User: The target is a HEPN domain-containing protein from Desulfonatronum.

Target sequence: MILPRLTPKESWMEFIAEGRQFHKTALGGINRPEVFTPEILYNLFAMAMEKYIMGLLMFRKNLPDNHTFQDLVDGLRRMEAQAGEALVASLDEELAGELQALDAFQEICSVEGYARRAPNEEEILKMSRTCTKLREYVEAGLPRESATCAT

Starting binder: MIRRILRALSRYFLRAAETGEPDPALVFRDPETGSVVIEAETAEESVREARKLYRRLWRIFIEEEFR

Structure prediction before any mutation:
């Protein structure tokens, strides 16, 4: 007998769930600098934000051209243009700029080795706020908030 | 297949970050095969190398999933 197969989560659901896990780990790590160095925190936040954006883009079938935050923001802009009047929350210009600025640290993780510099404490705290703003924007664009708003 | 590998890399990443210890699970050197996957001496190295590999494989996954 074949058991009823639990529907595997769609790839976008898995990306969103993993994004939340990376985000939670980063938030918990802010208060543990002996373990979570700035480079580790940056990579945790960056992974969280990358997974959030990709989860939304997968759901909307708008693949980015590449992995930079510039490319990811371009993907969100194309998604918004194609969605037209079905558009959920619009991508805030300040948030878009904050995401694109993260690419300065991503060159750090290139094939060629070490980060050019790690973010300082203030830059990490700003990333934390950026990550929260992004999560809210992304979650507003996913079915849970649009399909089941009846309470 | 690629989805399972990406999931394993995410777990490797999170484990190295949370423990603050390098995870040498993918570190390998064999004179007969010549294989070297990841050499990591710090948690930062583990995280960095895992993200690099994740991002490479992730593009392949996306292209195959959304053809």
């Amino acid at each position: 007998m074949i058991l009823p197969r639990l529907t595997p989560k769609e790839s976008w659901m898995e990306f969103i769930a993993e994004g939340r896990q990376f985000h939670k780990t980063a938030l918990g790590g802010i208060n543990r600098p002996e373990v979570f160095t700035p480079e580790i925190l940056y990579n945790l936040f960056a992974m969280a934000m990358e997974k959030y954006i990709m989860g939304l883009l997968m759901f909307r079938k708008n693949l980015p051209d590449n992995h930079t935050f510039q490319d990811l923001v371009d993907g969100l802009r194309r998604m918004e243009a194609q969605a037209g009047e079905a558009l959920v929350a619009s991508l805030d210009e300040e948030l878009a700029g904050e995401l694109q600025a993260l690419d300065a640290f991503q060159e750090i993780c290139s094939v060629e080795g070490y980060a050019r510099r790690a973010p300082n404490e203030e830059e990490i705290l700003k990333m934390s706020r950026t990550c929260t703003k992004l999560r809210e924007y992304v979650e507003a664009g996913l079915p849970r908030e649009s399909a089941t708003c009846a309470t | 297949m690629i989805r399972r590998i990406l999931r394993a890399l995410s777990r490797y990443f999170l484990r190295a970050a949370e423990t603050g210890e390098p995870d040498p699970a993918l570190v390998f050197r064999d004179p007969e095969t010549g294989s070297v996957v990841i050499e990591a001496e710090t948690a930062e190295e583990s995280v960095r190398e895992a993200r690099k590999l994740y991002r490479r494989l992730w593009r392949i996954f996306i292209e195959e999933e959304f053809r």

Reply: All structures and binding outcomes here are computed, not measured.

User: The first round makes A43L and F66Y. Binder loop residue A43 grazes target I40, and F66, in the second helix, rests against target M58 and L63. Is the target predicted to be bound less tightly?

Reply: Yes, less tightly, and the model finds no reliable pose. Tyrosine's hydroxyl may suit that greasy patch poorly, or leucine may crowd the loop.

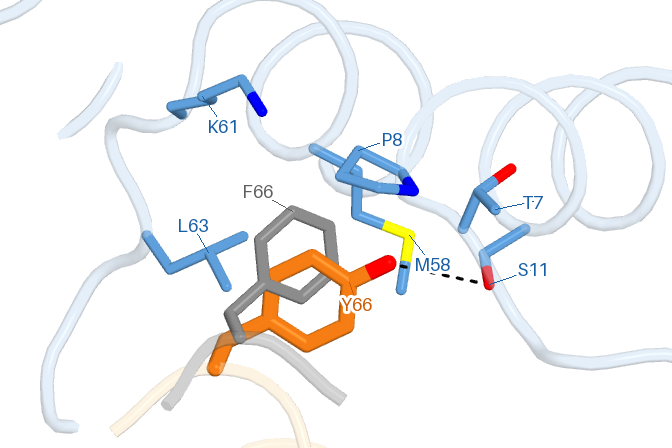
F66Y near target M58 and L63, with the old side chain gray, the new one orange and target residues blue. Here and below, any dashes link polar atoms that lie close in one sampled model; some don't hold up in repeat predictions, and the text doesn't count them.

User: First-helix L14 lies against target F22 and T25, while second-helix K52 and E65 brush target C109 and S11, respectively. Do L14Q, K52L and E65D reduce predicted affinity?

Reply: Yes, sharply, leaving the binder's placement uncertain. Putting polar glutamine against an aromatic ring is a plausible cause, though no replacement is isolated.

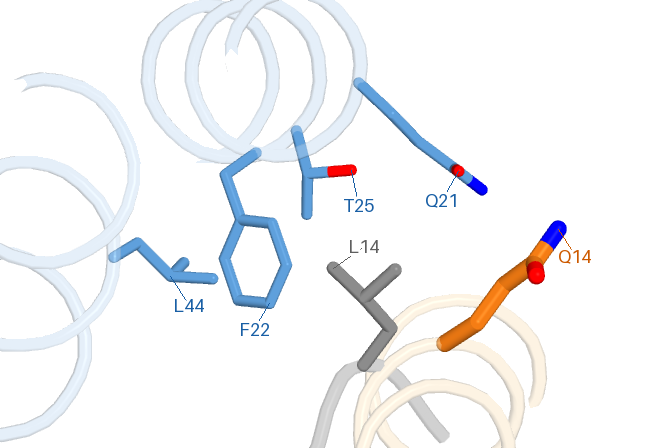
L14Q overlaid on the earlier pose, near target F22 and T25.

User: In the second helix, E44 hydrogen-bonds to target T37 and touches E39 and I40; R51 hydrogen-bonds to target N43 and touches M47. Tell me whether E44L with R51Q binds better or worse in the model.

Reply: Worse. L44 only skims target T37 and I40, and Q51 keeps target N43 but loses M47. Binder R55 also loses its hydrogen bonds to target H67. Leucine cannot bond to threonine's hydroxyl, which may contribute.

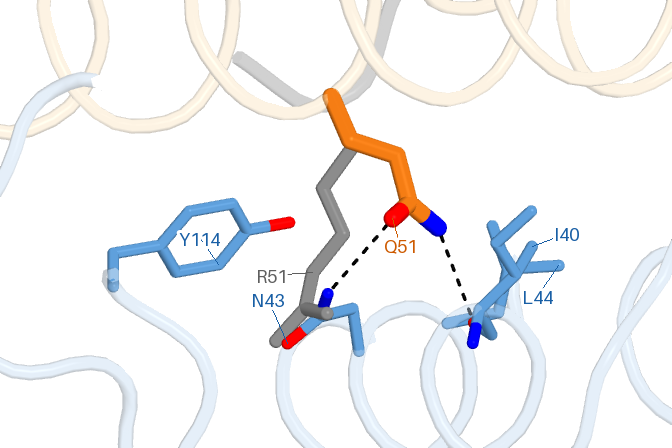
R51Q near target N43, with the old binder overlaid on the new pose.

User: In the first helix, R7 forms a salt bridge with target E14, and A17 sits against target L44. Do R7F and A17G weaken or strengthen the predicted grip?

Reply: They weaken it, and no dependable pose emerges. Phenylalanine cannot pair with glutamate, and glycine tends to loosen helices, so either could be responsible.

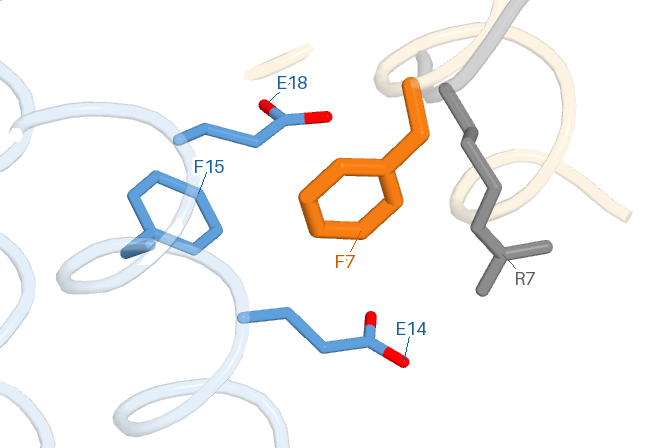
R7F beside target E14, F15 and E18.

User: First-helix S10 hydrogen-bonds to target E18 and touches F22; R51 contacts target N43 and M47. How does S10D with R51H compare with the incumbent in predicted affinity?

Reply: It outperforms the starting design and becomes the incumbent. D10 gains a salt bridge to target K51, despite sitting near negative E18. H51 hydrogen-bonds to target N43 and E50 and nestles against A46 and M47. Both new polar links could help.

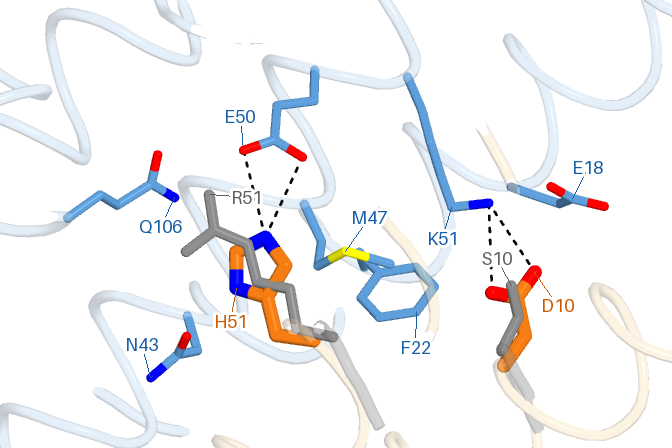
S10D and R51H among target E18, N43, E50 and K51.

User: Binder D10 now pairs with target K51, and E44 still bonds to target T37. Will the modelled binding be less tight after D10K and E44Y?

Reply: Yes, far less tight, with no trustworthy pose. Lysine would face a like charge at target K51, and tyrosine may be too bulky beside T37.

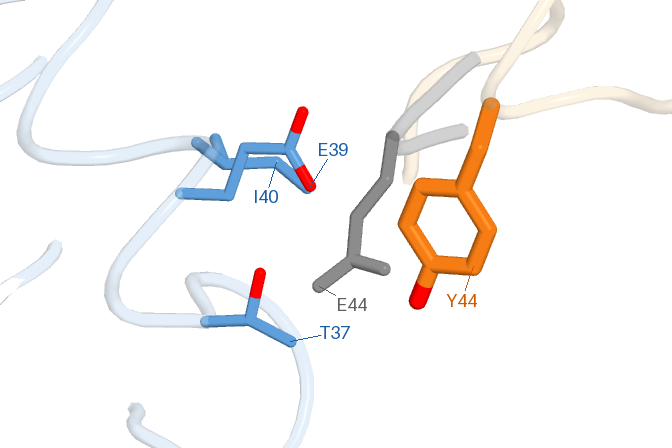
E44Y overlaid on the earlier pose, near target T37, E39 and I40.

User: Binder R7 pairs with target E14, and first-helix E18 hydrogen-bonds to target T25 in the starting design. Do R7A and E18R reduce the incumbent's predicted affinity?

Reply: Yes, greatly, and the pose is unresolved. Both variants lacking R7 fare poorly, suggesting its salt bridge matters, but each carries another replacement.

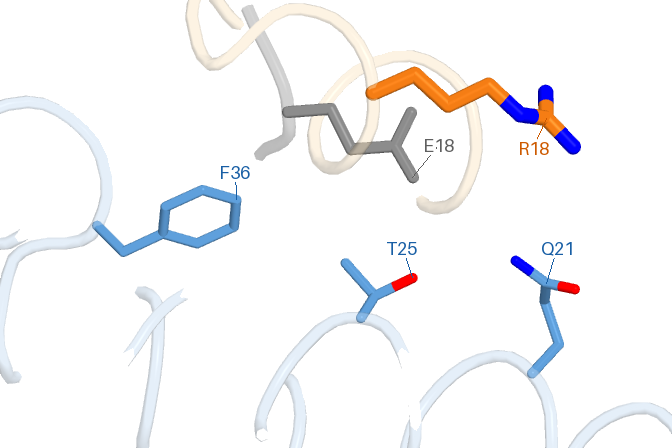
E18R overlaid on the earlier pose, near target Q21, T25 and F36.

User: Binder D10, E18 and E44 contact target K51, T25 and T37, respectively. Do D10S, E18D and E44S leave predicted binding better or worse?

Reply: Worse. S10 makes a backbone hydrogen bond with target Q21 but lacks the salt bridge. D18 merely grazes target R32, and S44 shifts to target V35. The shorter side chains probably cannot reach the old partners.

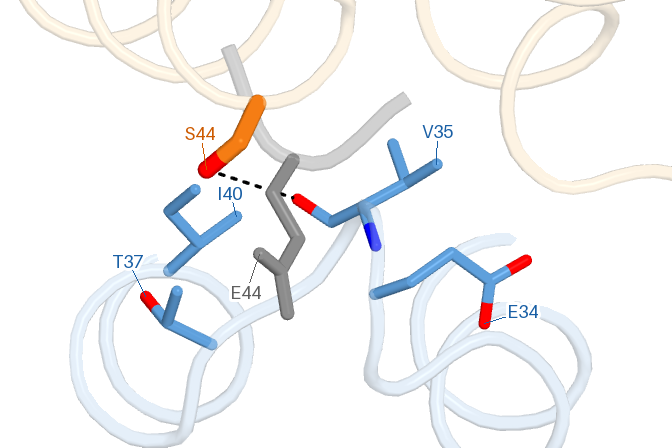
E44S near target V35 and T37, with the old binder overlaid on the new pose.

User: Binder loop residue G20 brushes target V35, and H51 bonds to target N43 and E50. Do G20S and H51R weaken or strengthen the computed grip?

Reply: They weaken it greatly, leaving no credible pose. Arginine is accommodated here in the starting design, so losing histidine may be only part of the cause; the loop may need glycine's flexibility.

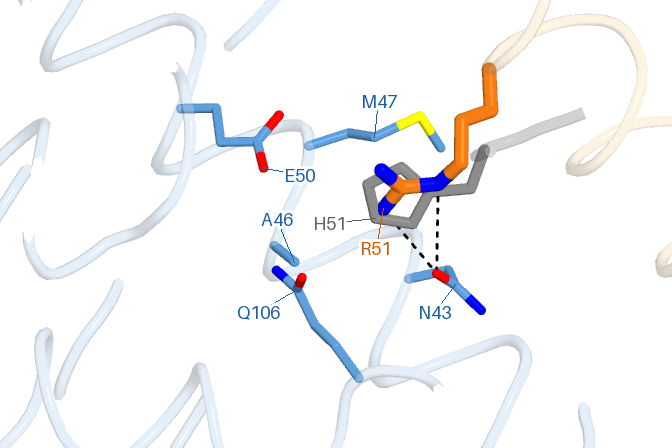
H51R among target N43, A46, M47 and E50.

User: Binder E44 bonds to target T37, and F66 touches target P8, M58 and L63. How does E44V with F66Y compare in predicted affinity?

Reply: It falls far short of the incumbent, and its placement is unreliable. Valine forfeits the hydrogen bond and favors helices poorly. F66Y again appears in a losing variant, though never alone.

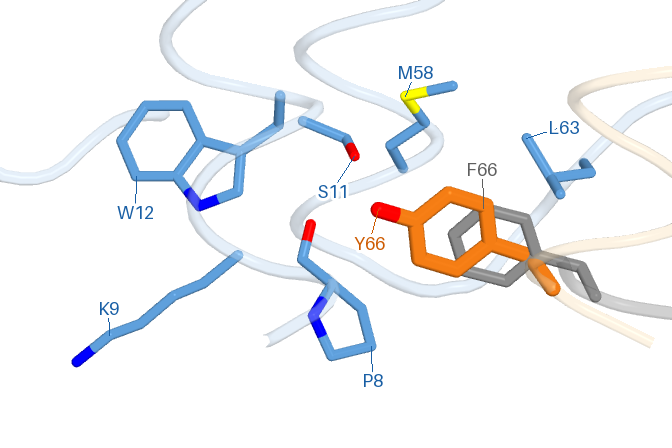
F66Y overlaid on the earlier pose, near target P8, M58 and L63.

User: In the second helix, W58 presses on target M54 and H67, while R59 skims target N66 and H67. Is binding predicted to be less tight after W58L and R59K?

Reply: No, tighter, and both are carried forward. L58 contacts target F15 and H67, while K59 hydrogen-bonds to target N66 and touches H67. Smaller leucine may let the helix settle more comfortably, although lysine could also contribute.

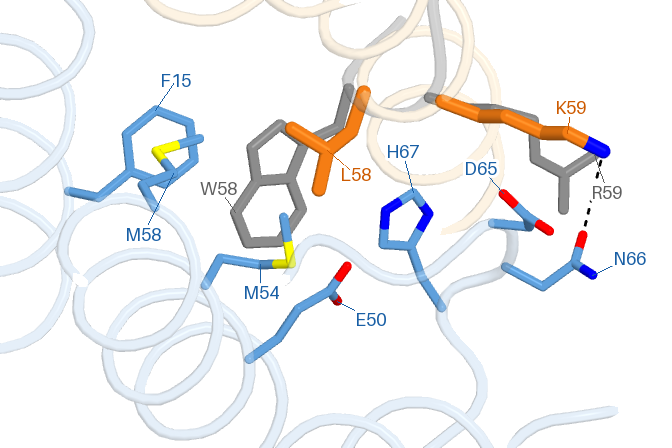
W58L and R59K near target F15, M54, N66 and H67.

User: Neither R29, in the binder's strand, nor K52 has a lasting target contact in the incumbent. Do R29S and K52R reduce predicted affinity?

Reply: No, they leave it about the same, so the incumbent stays. S29 remains uninvolved, and R52 just reaches target E107, probably too lightly to matter.

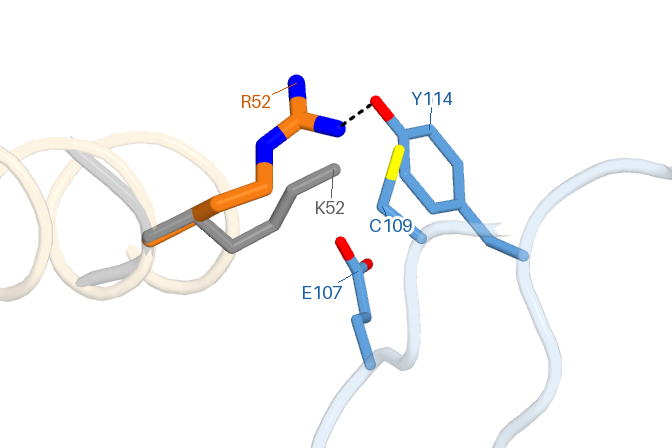
K52R near target E107, C109 and Y114.

User: First-helix F13 lies against target F22, N43, L44 and M47; L6, in the same helix, and K52 lack persistent contacts. Do L6M, F13M and K52R leave modelled binding better or worse?

Reply: Better, making this the incumbent. M6 reaches target F15, M13 keeps target F22 and M47, and R52 forms a salt bridge with target E107. Binder R55 gains a hydrogen bond to target Y42, while K59 loses its bond to target N66. K52R brings no clear gain in the previous round, so the flexible methionines may help, directly or by seating R52.

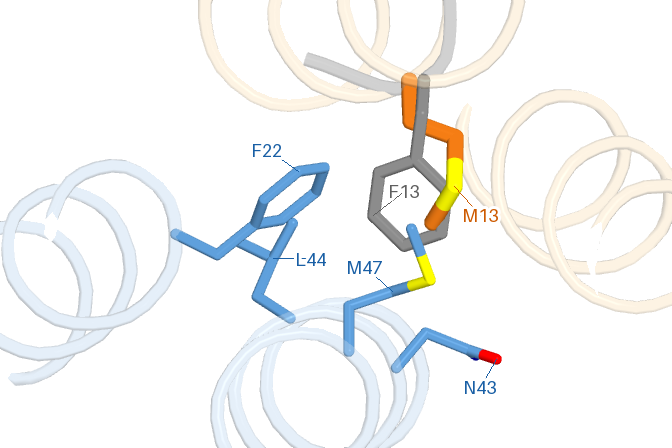
F13M among target F22, N43, L44 and M47.

User: Binder loop residue E21 makes no regular contact, and second-helix I62 touches target M54, L63 and P64. Do E21R and I62V weaken or strengthen the predicted grip?

Reply: Neither; it is essentially unchanged, and the incumbent stays. R21 remains uninvolved and V62 keeps only target L63. Binder K59 regains its bond to target N66, perhaps offsetting the lost packing.

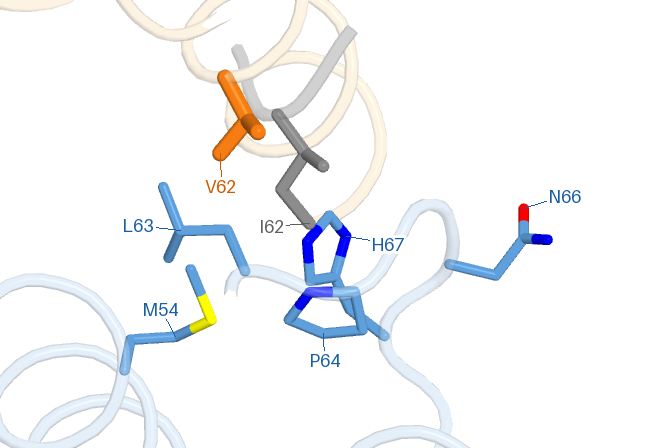
I62V near target M54, L63 and P64.

User: Second-helix R48 pairs with target E39 but sits near positive R116. H51 bonds to target N43 and E50 and touches A46 and M47. How does R48H with H51S compare in predicted affinity?

Reply: It falls short. H48 hydrogen-bonds to target R116 but gives up the salt bridge, and S51 keeps only the bond to target N43. Those losses probably outweigh the relieved repulsion.

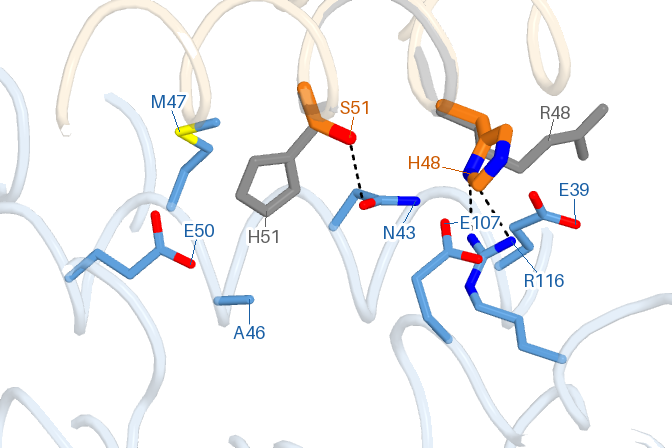
R48H and H51S near target E39, N43, E50 and R116.

User: Binder strand residues V27 and F28 have no consistent target contacts. Second-helix R55 bonds to target Y42, pairs with E50 and touches H67 and Q106. Is predicted binding less tight after V27E, F28V and R55L?

Reply: No, about equally tight, so the incumbent stays. E27 and V28 remain uninvolved, and L55 touches only target H67. The contacts do not explain why losing arginine's polar links costs so little.

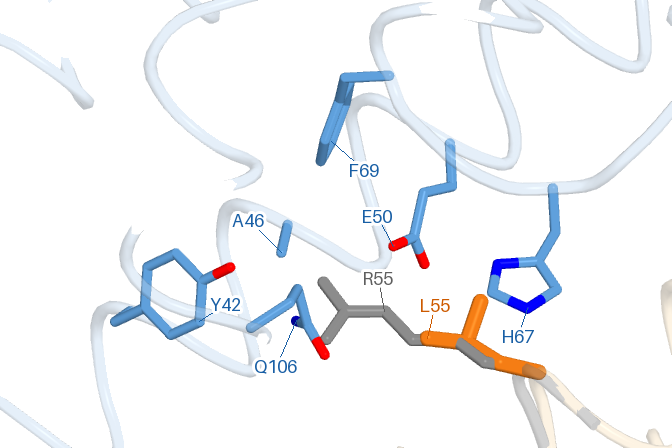
R55L near target Y42, E50, H67 and Q106.

User: Which design is best overall, and what does this target want?

Reply: The best carries L6M, S10D, F13M, R51H, K52R, W58L and R59K. It has a confidently modelled interface and is predicted to bind far better than the start.

Final binder: MIRRIMRALDRYMLRAAETGEPDPALVFRDPETGSVVIEAETAEESVREAHRLYRRLLKIFIEEEFR

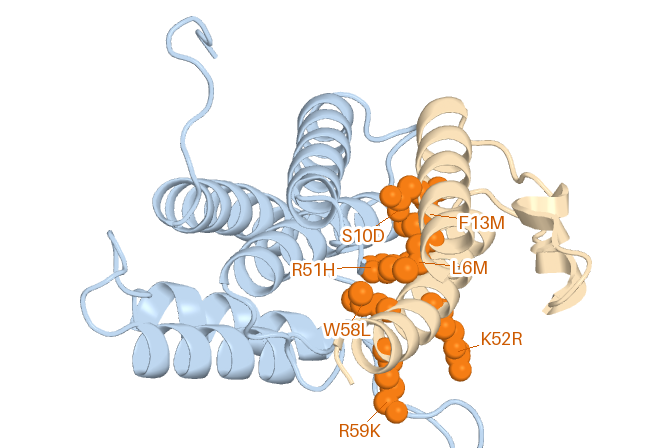
The final complex, with the target pale blue, the binder pale orange and side chains differing from the start as orange spheres.

The predictions favor two helices presenting nonpolar side chains bordered by matched charges, though grouped replacements leave individual contributions uncertain. Binder M6, M13 and L14 cover target F15, F22 and M47, while binder L58, F61, I62 and F66 cover target F15, M54, M58 and L63. Larger aromatics appear unnecessary at binder positions 13 and 58.

The favored polar pairings, binder first, are R7 with E14, D10 with K51, E44 with T37, R48 with E39, and R52 with E107. At binder position 51, histidine suits the model, bonding to target N43 and E50 while packing against M47.

Binder positions 21, 27 to 29, 55 and 62 appear tolerant of the replacements tried. The predictions advise against replacing binder R7, E44 or H51, shortening or reversing E18, putting lysine at 10, adding polarity at 14 or 66, or giving up glycine at 20.